# Design review: an antibody Fv against a DUF2795 domain-containing protein

Target, a DUF2795 domain-containing protein from Eubacteriales: MMTKPSYPAFFHNIHRALRDVEYPITKEALLELVKDRDVRVDWNVTVPLSTMIEPIPQESFSCAADFYCRYIASLGN

Starting Fv: VH: EVQLLESGPGLVKPSQTLSLTCTVSGGSISSSDGGWSWIRQHPGKGLEWIGYILPFGRTYYNPSLKSRVAMSVDTSKNQFSLTLSSVTAADTAVYYCARAGRHYQPIDIWGQGTLVTVSS VL: DIQMTQSPSSLSASVGDRVTIACRASQSIIKRLNWYQQKPGKAPKLLIYAASTLQSGVPSRFSGSGSGTDFTLTISSVRPEDFATYFCQQTKSTPYTFGQGTKVDIK

Predicted structure:
Amino acid sequence: MMTKPSYPAFFHNIHRALRDVEYPITKEALLELVKDRDVRVDWNVTVPLSTMIEPIPQESFSCAADFYCRYIASLGN
Amino acid sequence: EVQLLESGPGLVKPSQTLSLTCTVSGGSISSSDGGWSWIRQHPGKGLEWIGYILPFGRTYYNPSLKSRVAMSVDTSKNQFSLTLSSVTAADTAVYYCARAGRHYQPIDIWGQGTLVTVSS
Amino acid sequence: DIQMTQSPSSLSASVGDRVTIACRASQSIIKRLNWYQQKPGKAPKLLIYAASTLQSGVPSRFSGSGSGTDFTLTISSVRPEDFATYFCQQTKSTPYTFGQGTKVDIK
Repeated sequence: MMTKPSYPAFFHNIHRALRDVEYPITKEALLELVKDRDVRVDWNVTVPLSTMIEPIPQESFSCAADFYCRYIASLGN
Repeated sequence: EVQLLESGPGLVKPSQTLSLTCTVSGGSISSSDGGWSWIRQHPGKGLEWIGYILPFGRTYYNPSLKSRVAMSVDTSKNQFSLTLSSVTAADTAVYYCARAGRHYQPIDIWGQGTLVTVSS
Repeated sequence: DIQMTQSPSSLSASVGDRVTIACRASQSIIKRLNWYQQKPGKAPKLLIYAASTLQSGVPSRFSGSGSGTDFTLTISSVRPEDFATYFCQQTKSTPYTFGQGTKVDIK
């Protein structure tokens, strides 16, 4: 099991930053959609959303649940 | 402006662990400017991406080095670090710390590089 | 891993020549291609990102083109300060691999 960030709003911020996504979507289309978006991942730490999505190995996502499942699995490396 | 500087021993014996630190100045390692990266260049050869670390400690490594490499961030010192275990002569290279930028992940800031030689 | 292959490995050019360097990816990287210049004894310097976007401060004689698997760096009129080695890099998927480099010698 991957350790989660300690910042309590971490997944809420990611979810909100992706709420305009229409599924299914390719990883490349998702990266283009969010290329200018930041997400706060810890107290006083904000990163580009693209840097968090880039390492996910799947090239498409069928629904929001699929995206979150793949994202969480990528944290397990 | 953000600047990066590598520090660490220039000579390491085979089988030992190579240890390097990158000091970030002119900005905060906790900022949203991108990922903090290590890249190396072998003598007379091309560039090899080693990996990067996000400010909250998440790491991504080149699979070719994953069993031997570790990276960490020290936000209180504004530094990030690389260790590479069980080194051989093949690990002799100039090591760069770097920042991957926000758009399209280019390496938009490079350190000056530090030569690490692995020799008996 | 995505393999990046540059051609030629080296070339010689006279001041004022048009220089073209090719970079080919083993699979589509869309436009996730960066170009770097490295002079002897120095760190690489970013020239172009997203295949064709010129980095701030880079002379307009440098340009990039391509998408998918085939990419080109062009120097429209080579100057003495362009004597360097040039690298392409893909950032579509980790590990973010580099081409082997193209050495440009000024004659």

Binder residues are marked HC (heavy chain) or LC (light chain) and numbered sequentially along each chain, not by an antibody scheme. All structures and binding outcomes here were computed, and none came from an assay.

In the starting model, CDR-H2 met nonpolar target residues: HC P55 lay against V47, HC F56 against V41, HC R58 against M2 and L75, and HC Y60 against the target's own P55. The rest of the site was more polar. HC R102 formed a salt bridge with target D38, LC R32 with target E28 and E54, and LC K92 with target E59.

## Trial 1: HC R58H

Carrying HC R58H, the binder was predicted to bind better than the starting design. The arginine had rested on target M2 and L75. Histidine kept L75, reached target F10 and Y71, and hydrogen-bonded to Y71, while HC S32 gained a hydrogen bond to target D38. A compact polar ring probably suited this aromatic patch better than a long charged chain. The variant became the running best.

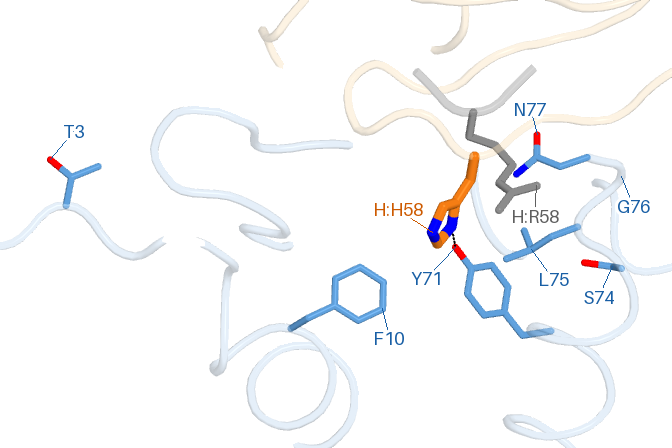
HC R58H, with the old side chain in gray, the new one in orange, and target residues including F10, Y71 and L75 in blue. Dashes in these pictures mark polar contacts in a single prediction; a bond that most other predictions lack is treated as absent in the text.

## Trial 2: HC S30L + LC K92N

Grafting HC S30L + LC K92N onto the running best greatly loosened its predicted grip. HC S30 had touched target V45, and LC K92 had paired with target E59. The variant could not be placed reliably, so its contacts were unknown. Losing the salt bridge was a plausible cost, though not an isolated one. Neither swap was kept.

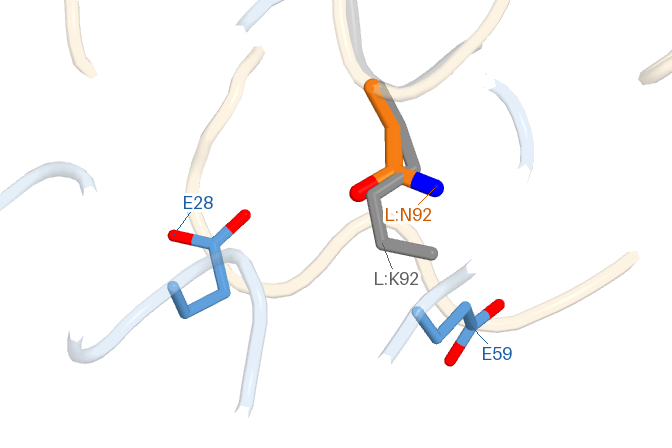
LC K92N near target E28 and E59, with the variant laid onto the earlier pose.

## Trial 3: HC G34A + HC Y60K

The HC G34A + HC Y60K variant seemed, by prediction, to have lower affinity than the running best. HC Y60 had covered target P55, S74 and L75, and HC G34 had grazed target P48 and T51. Neither replacement held a steady contact, and the binder shifted. Lysine may have been a poor substitute for a flat ring, although the alanine could also have contributed. Both were dropped.

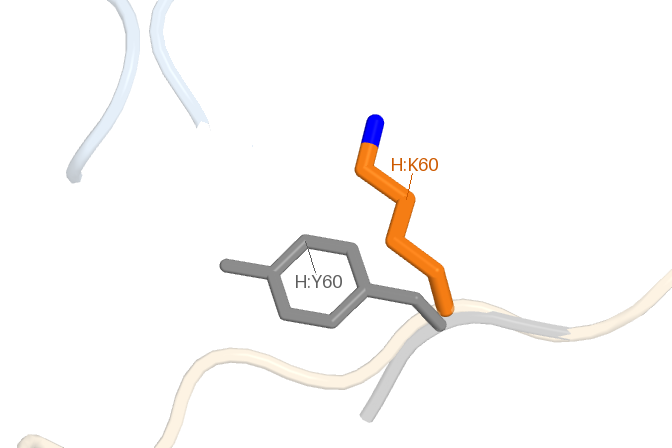
HC Y60K, with the old binder laid onto the variant's pose and no target residue close enough to draw.

## Trial 4: HC Y52F + HC Y60F

HC Y52F + HC Y60F was flagged for a large predicted affinity gain over the running best. Each swap removed a hydroxyl from CDR-H2. HC Y52 had touched target P55 and hydrogen-bonded to the backbone of target T51, whereas phenylalanine simply lay against T51. HC F60 kept target P55, S74 and L75 and added Y71. This surface may have preferred rings with no hydroxyl to strip of water, but neither swap could be credited alone. Both were carried forward.

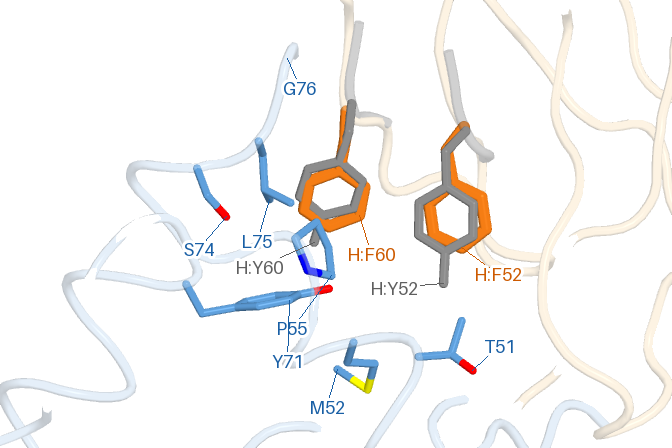
HC Y52F + HC Y60F with target T51, P55, Y71, S74 and L75.

## Trial 5: HC S30R + HC Y104E

Given HC S30R + HC Y104E, the variant was expected to roughly equal the running best in binding. HC R30 leaned on target V45, which serine had only brushed. HC Y104 had hydrogen-bonded through its backbone to target E54, while glutamate scarcely reached that residue. The changes may have been minor or may have cancelled out, and neither was kept.

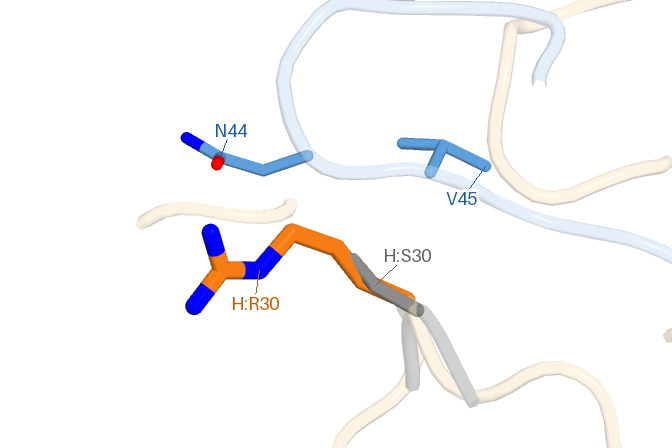
HC S30R beside target N44 and V45.

## Trial 6: HC P55R + HC R102S

HC P55R + HC R102S versus the running best gave a large predicted binding advantage to the running best. HC P55 had sat on target V45 and V47, but arginine paired with target D42 instead. In CDR-H3, HC S102 gave up the arginine's contacts with target D38, P48 and S50 and met N44. The binder took a different pose, suggesting that one or both original residues had helped position it. The pair was discarded.

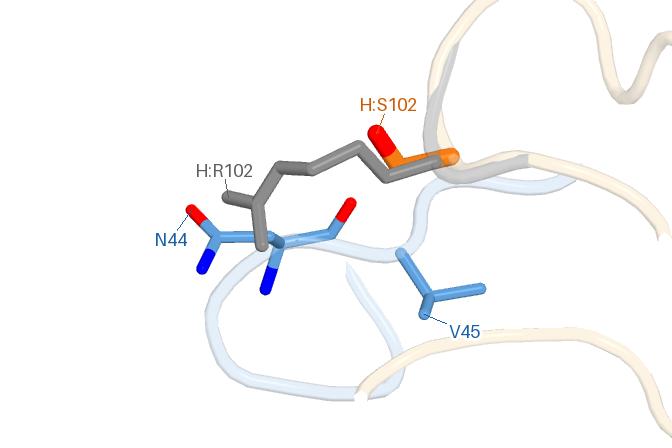
HC R102S near target N44 and V45, with the old binder laid onto the variant's pose.

## Trial 7: LC T94R + LC Y96D

Carrying LC T94R + LC Y96D, the binder fell far below the running best in modelled binding. LC R94 touched target P55 as threonine had, and LC D96 lost the tyrosine's faint contact with target E54 and P55. These small CDR-L3 contact changes did not explain the drop, though an acid near target E54 may have been unfavorable. Neither swap was retained.

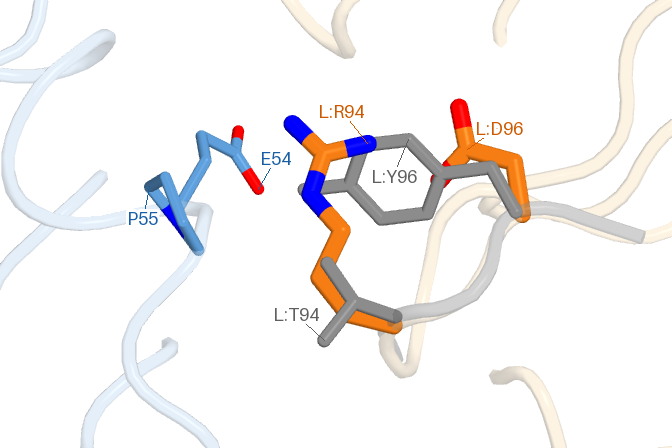
LC T94R + LC Y96D with target E54 and P55.

## Trial 8: HC S30D + HC L54D

Grafting HC S30D + HC L54D onto the running best sharply weakened its computed hold. HC L54 had rested on target T51 and M52, and HC S30 had skimmed target N44 through T46. No reliable pose emerged for the variant. Putting a carboxylate against methionine was a possible penalty, since burying an unpaired charge is costly. Both swaps were dropped.

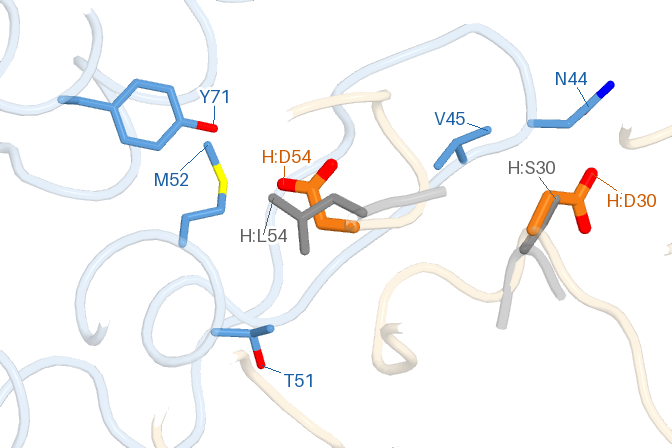
HC S30D + HC L54D near target N44, V45, T51 and M52, with the variant laid onto the earlier pose.

## Trial 9: HC H58I + HC H103R

In the model, HC H58I + HC H103R appeared to have far lower affinity than the running best. HC I58 kept target L75 but lost F10 and the Y71 hydrogen bond, and nearby HC F60 lost target Y71 and L75. HC R103 exchanged the histidine's hold on target K35 for salt bridges with E28, E32 and E54. Those new charge pairs apparently could not offset the disrupted CDR-H2 packing. The running best stood.

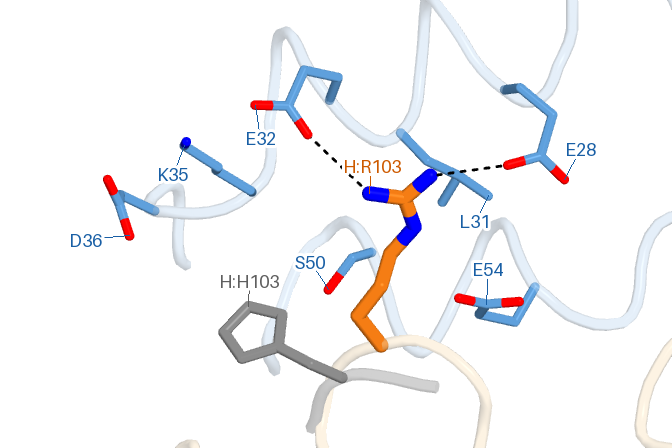
HC H103R among target E28, L31, E32, K35 and E54.

## Trial 10: HC S30M + HC F60T

HC S30M + HC F60T was flagged for a large predicted affinity loss against the running best. HC M30 settled on target V45, but HC T60 held only target P55, losing Y71, S74 and L75. Threonine was probably too small to span the surface the ring had covered. Neither swap went forward.

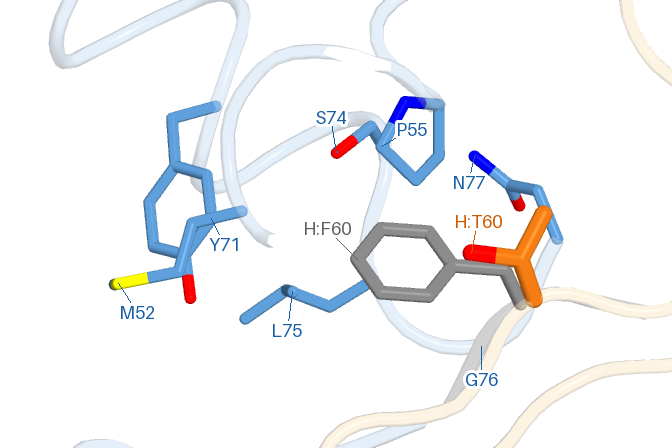
HC F60T with target P55, Y71, S74 and L75.

## Trial 11: HC L54F

Given HC L54F, the variant was expected to bind about as well as the running best. Phenylalanine met target T51 and M52 just as leucine had, while HC P55 lost target V47 and HC F56 lost target V45. The position seemed to accept either hydrophobic residue without rewarding extra bulk. Leucine stayed.

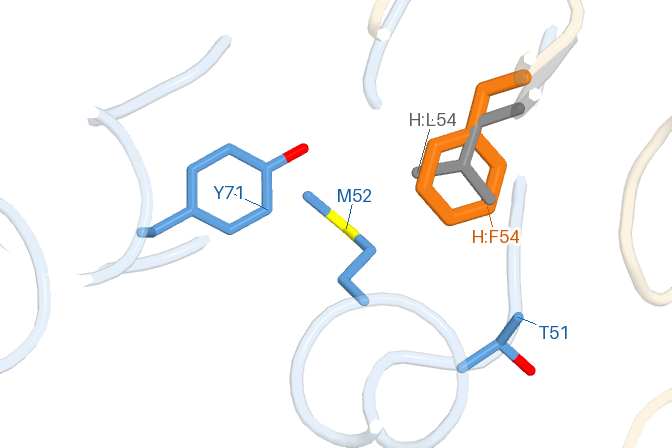
HC L54F with target T51, M52 and Y71.

## Trial 12: HC S30K + LC K92H

HC S30K + LC K92H versus the running best was roughly a tie in predicted binding. HC K30 reached target V45. LC H92 replaced the salt bridge to target E59 with a hydrogen bond and added a backbone hydrogen bond to target K27. The salt bridge therefore looked replaceable, so charge loss alone was unlikely to explain trial 2. The pair was not adopted.

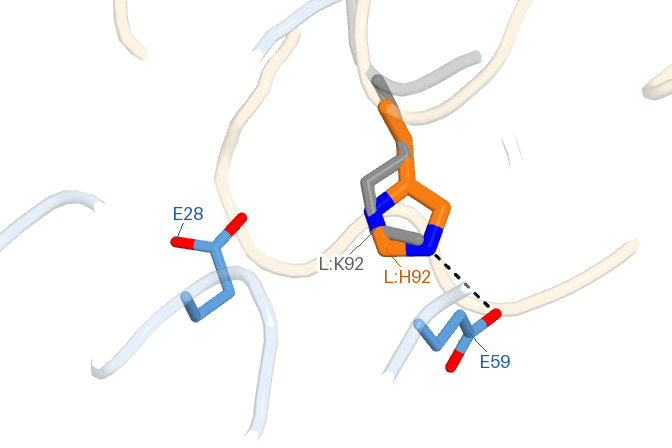
LC K92H near target E28 and E59.

## Trial 13: HC F60I + HC Q105K

Carrying HC F60I + HC Q105K, the binder was predicted to bind far more weakly than the running best. HC I60 retained only target P55, and HC H58 lost its hold on target Y71. HC K105 touched target T51 and E54 without the glutamine's hydrogen bond to E54. Hydrophobicity alone seemed insufficient at HC position 60, although the lysine may have shared the cost. Both were discarded.

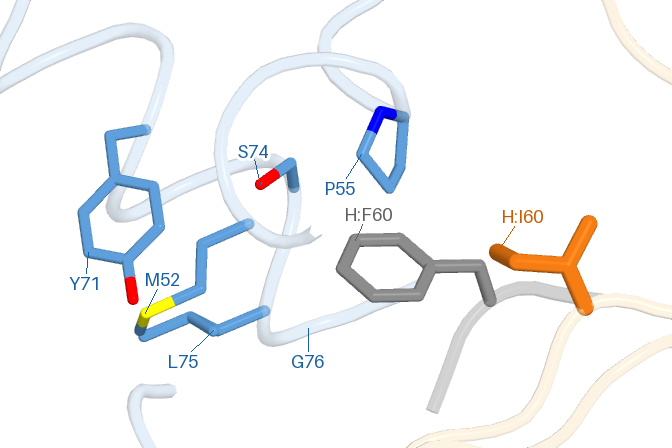
HC F60I with target P55, Y71, S74 and L75.

## Trial 14: HC F56W

Grafting HC F56W onto the running best greatly loosened its modelled grip. Phenylalanine had nestled among target F10, V41, V45, V47 and M52, and tryptophan kept all but V45. That change hardly explained so large a loss, but the bigger ring may have fitted this hydrophobic pocket poorly. Phenylalanine stayed.

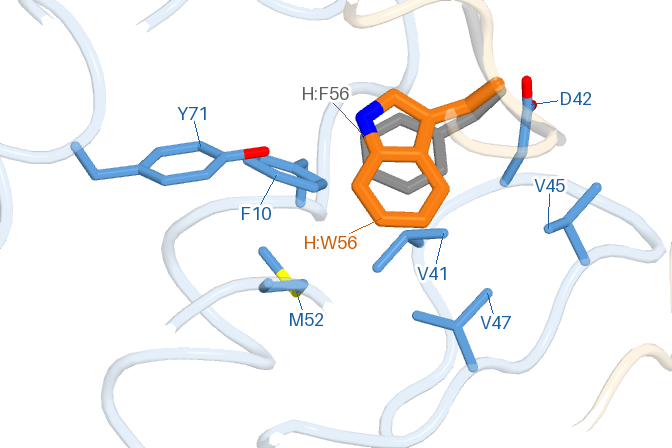
HC F56W among target F10, V41, V45, V47 and M52.

## Trial 15: HC D33Y + LC T94I

The HC D33Y + LC T94I variant seemed, by prediction, to have higher affinity than the running best. In CDR-H1, HC D33 had made no stable contact, and tyrosine only grazed target P48 and T51. LC I94 lay on target P55 as threonine had. Elsewhere, HC F52 gained target P55 and HC H103 hydrogen-bonded to target S50. Removing a charge or giving the proline a less polar neighbor may have helped. Both swaps joined the running best.

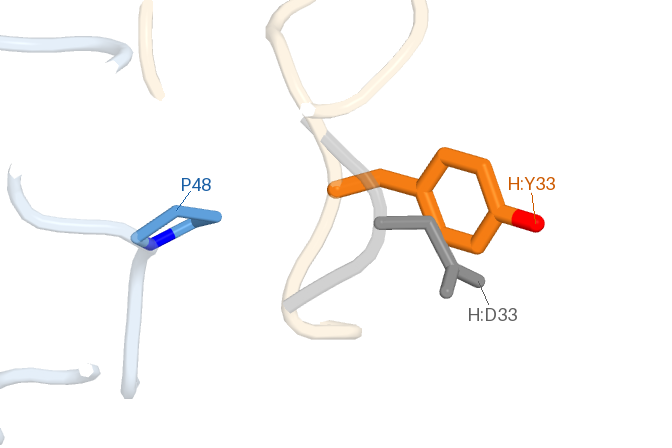
HC D33Y beside target P48.

## Trial 16: HC Y61Q + HC R102Y

HC Y61Q + HC R102Y was flagged for a steep drop in computed affinity from the running best. HC Q61 preserved the contact with target G76. HC Y102 stayed on target P48 but lost the salt bridge to D38 and backbone hydrogen bonds to S50 and T51, making the missing arginine the likelier cause. Neither swap was kept.

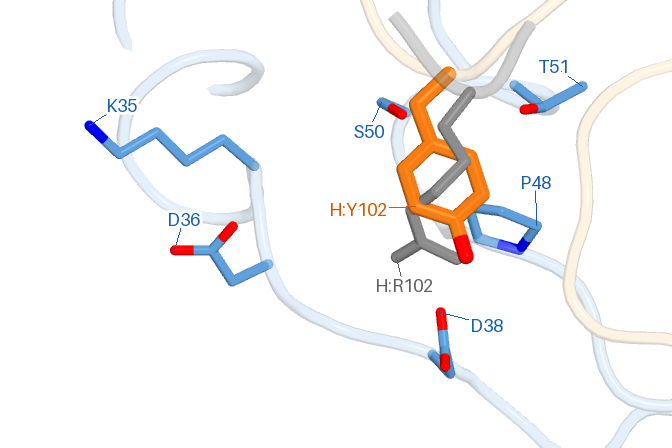
HC R102Y with target D38, P48, S50 and T51.

## Trial 17: HC H58R + HC Q105R

Given HC H58R + HC Q105R, the variant was expected to fall far short of the running best in binding. HC R58 left target F10, Y71 and L75 for P55 and the S74 backbone. The binder shifted, and HC F56 lost target F10. HC R105 turned a hydrogen bond with target E54 into a salt bridge, which apparently did not compensate. Both swaps were dropped.

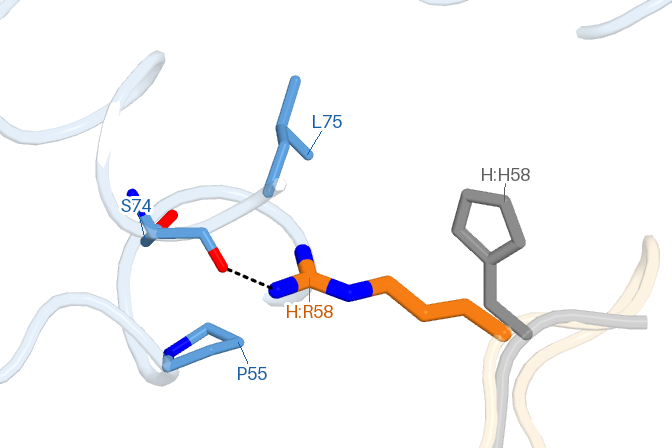
HC H58R near target P55, S74 and L75, with the old binder laid onto the variant's pose.

## HC D33Y + Y52F + R58H + Y60F with LC T94I

The overall best design came from trial 15 and was predicted to bind far better than the start, with a confidently modelled interface.

Final Fv: VH: EVQLLESGPGLVKPSQTLSLTCTVSGGSISSSYGGWSWIRQHPGKGLEWIGFILPFGHTFYNPSLKSRVAMSVDTSKNQFSLTLSSVTAADTAVYYCARAGRHYQPIDIWGQGTLVTVSS VL: DIQMTQSPSSLSASVGDRVTIACRASQSIIKRLNWYQQKPGKAPKLLIYAASTLQSGVPSRFSGSGSGTDFTLTISSVRPEDFATYFCQQTKSIPYTFGQGTKVDIK

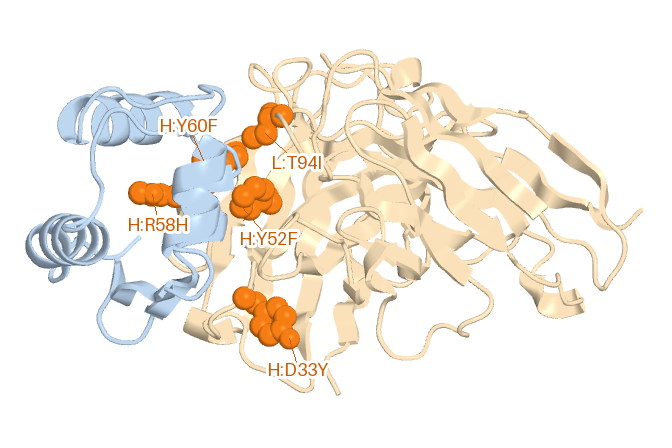
The final complex, with the target in pale blue, the binder in pale orange and side chains that differ from the start as orange spheres.

The predictions favored closely fitted rings in CDR-H2: HC F56 among target F10, V41, V45, V47 and M52; HC H58 hydrogen-bonded to target Y71; and HC F52 and F60 around target P55. HC position 54 accepted leucine or phenylalanine. On the polar side, they favored keeping HC R102 paired with target D38. The best design also held target E54 through HC Q105 and LC R32, and target E59 through LC K92, where a hydrogen-bonding histidine appeared tolerable.

The predictions argued against tryptophan at HC 56, arginine or isoleucine at HC 58, and non-aromatic residues at HC 60. They also disfavored variants with aspartate at HC 54 or LC 96, or without HC R102, though most of this evidence came from paired swaps. Variants that gained salt bridges while losing CDR-H2 packing fared far worse, so that packing was the first thing to preserve.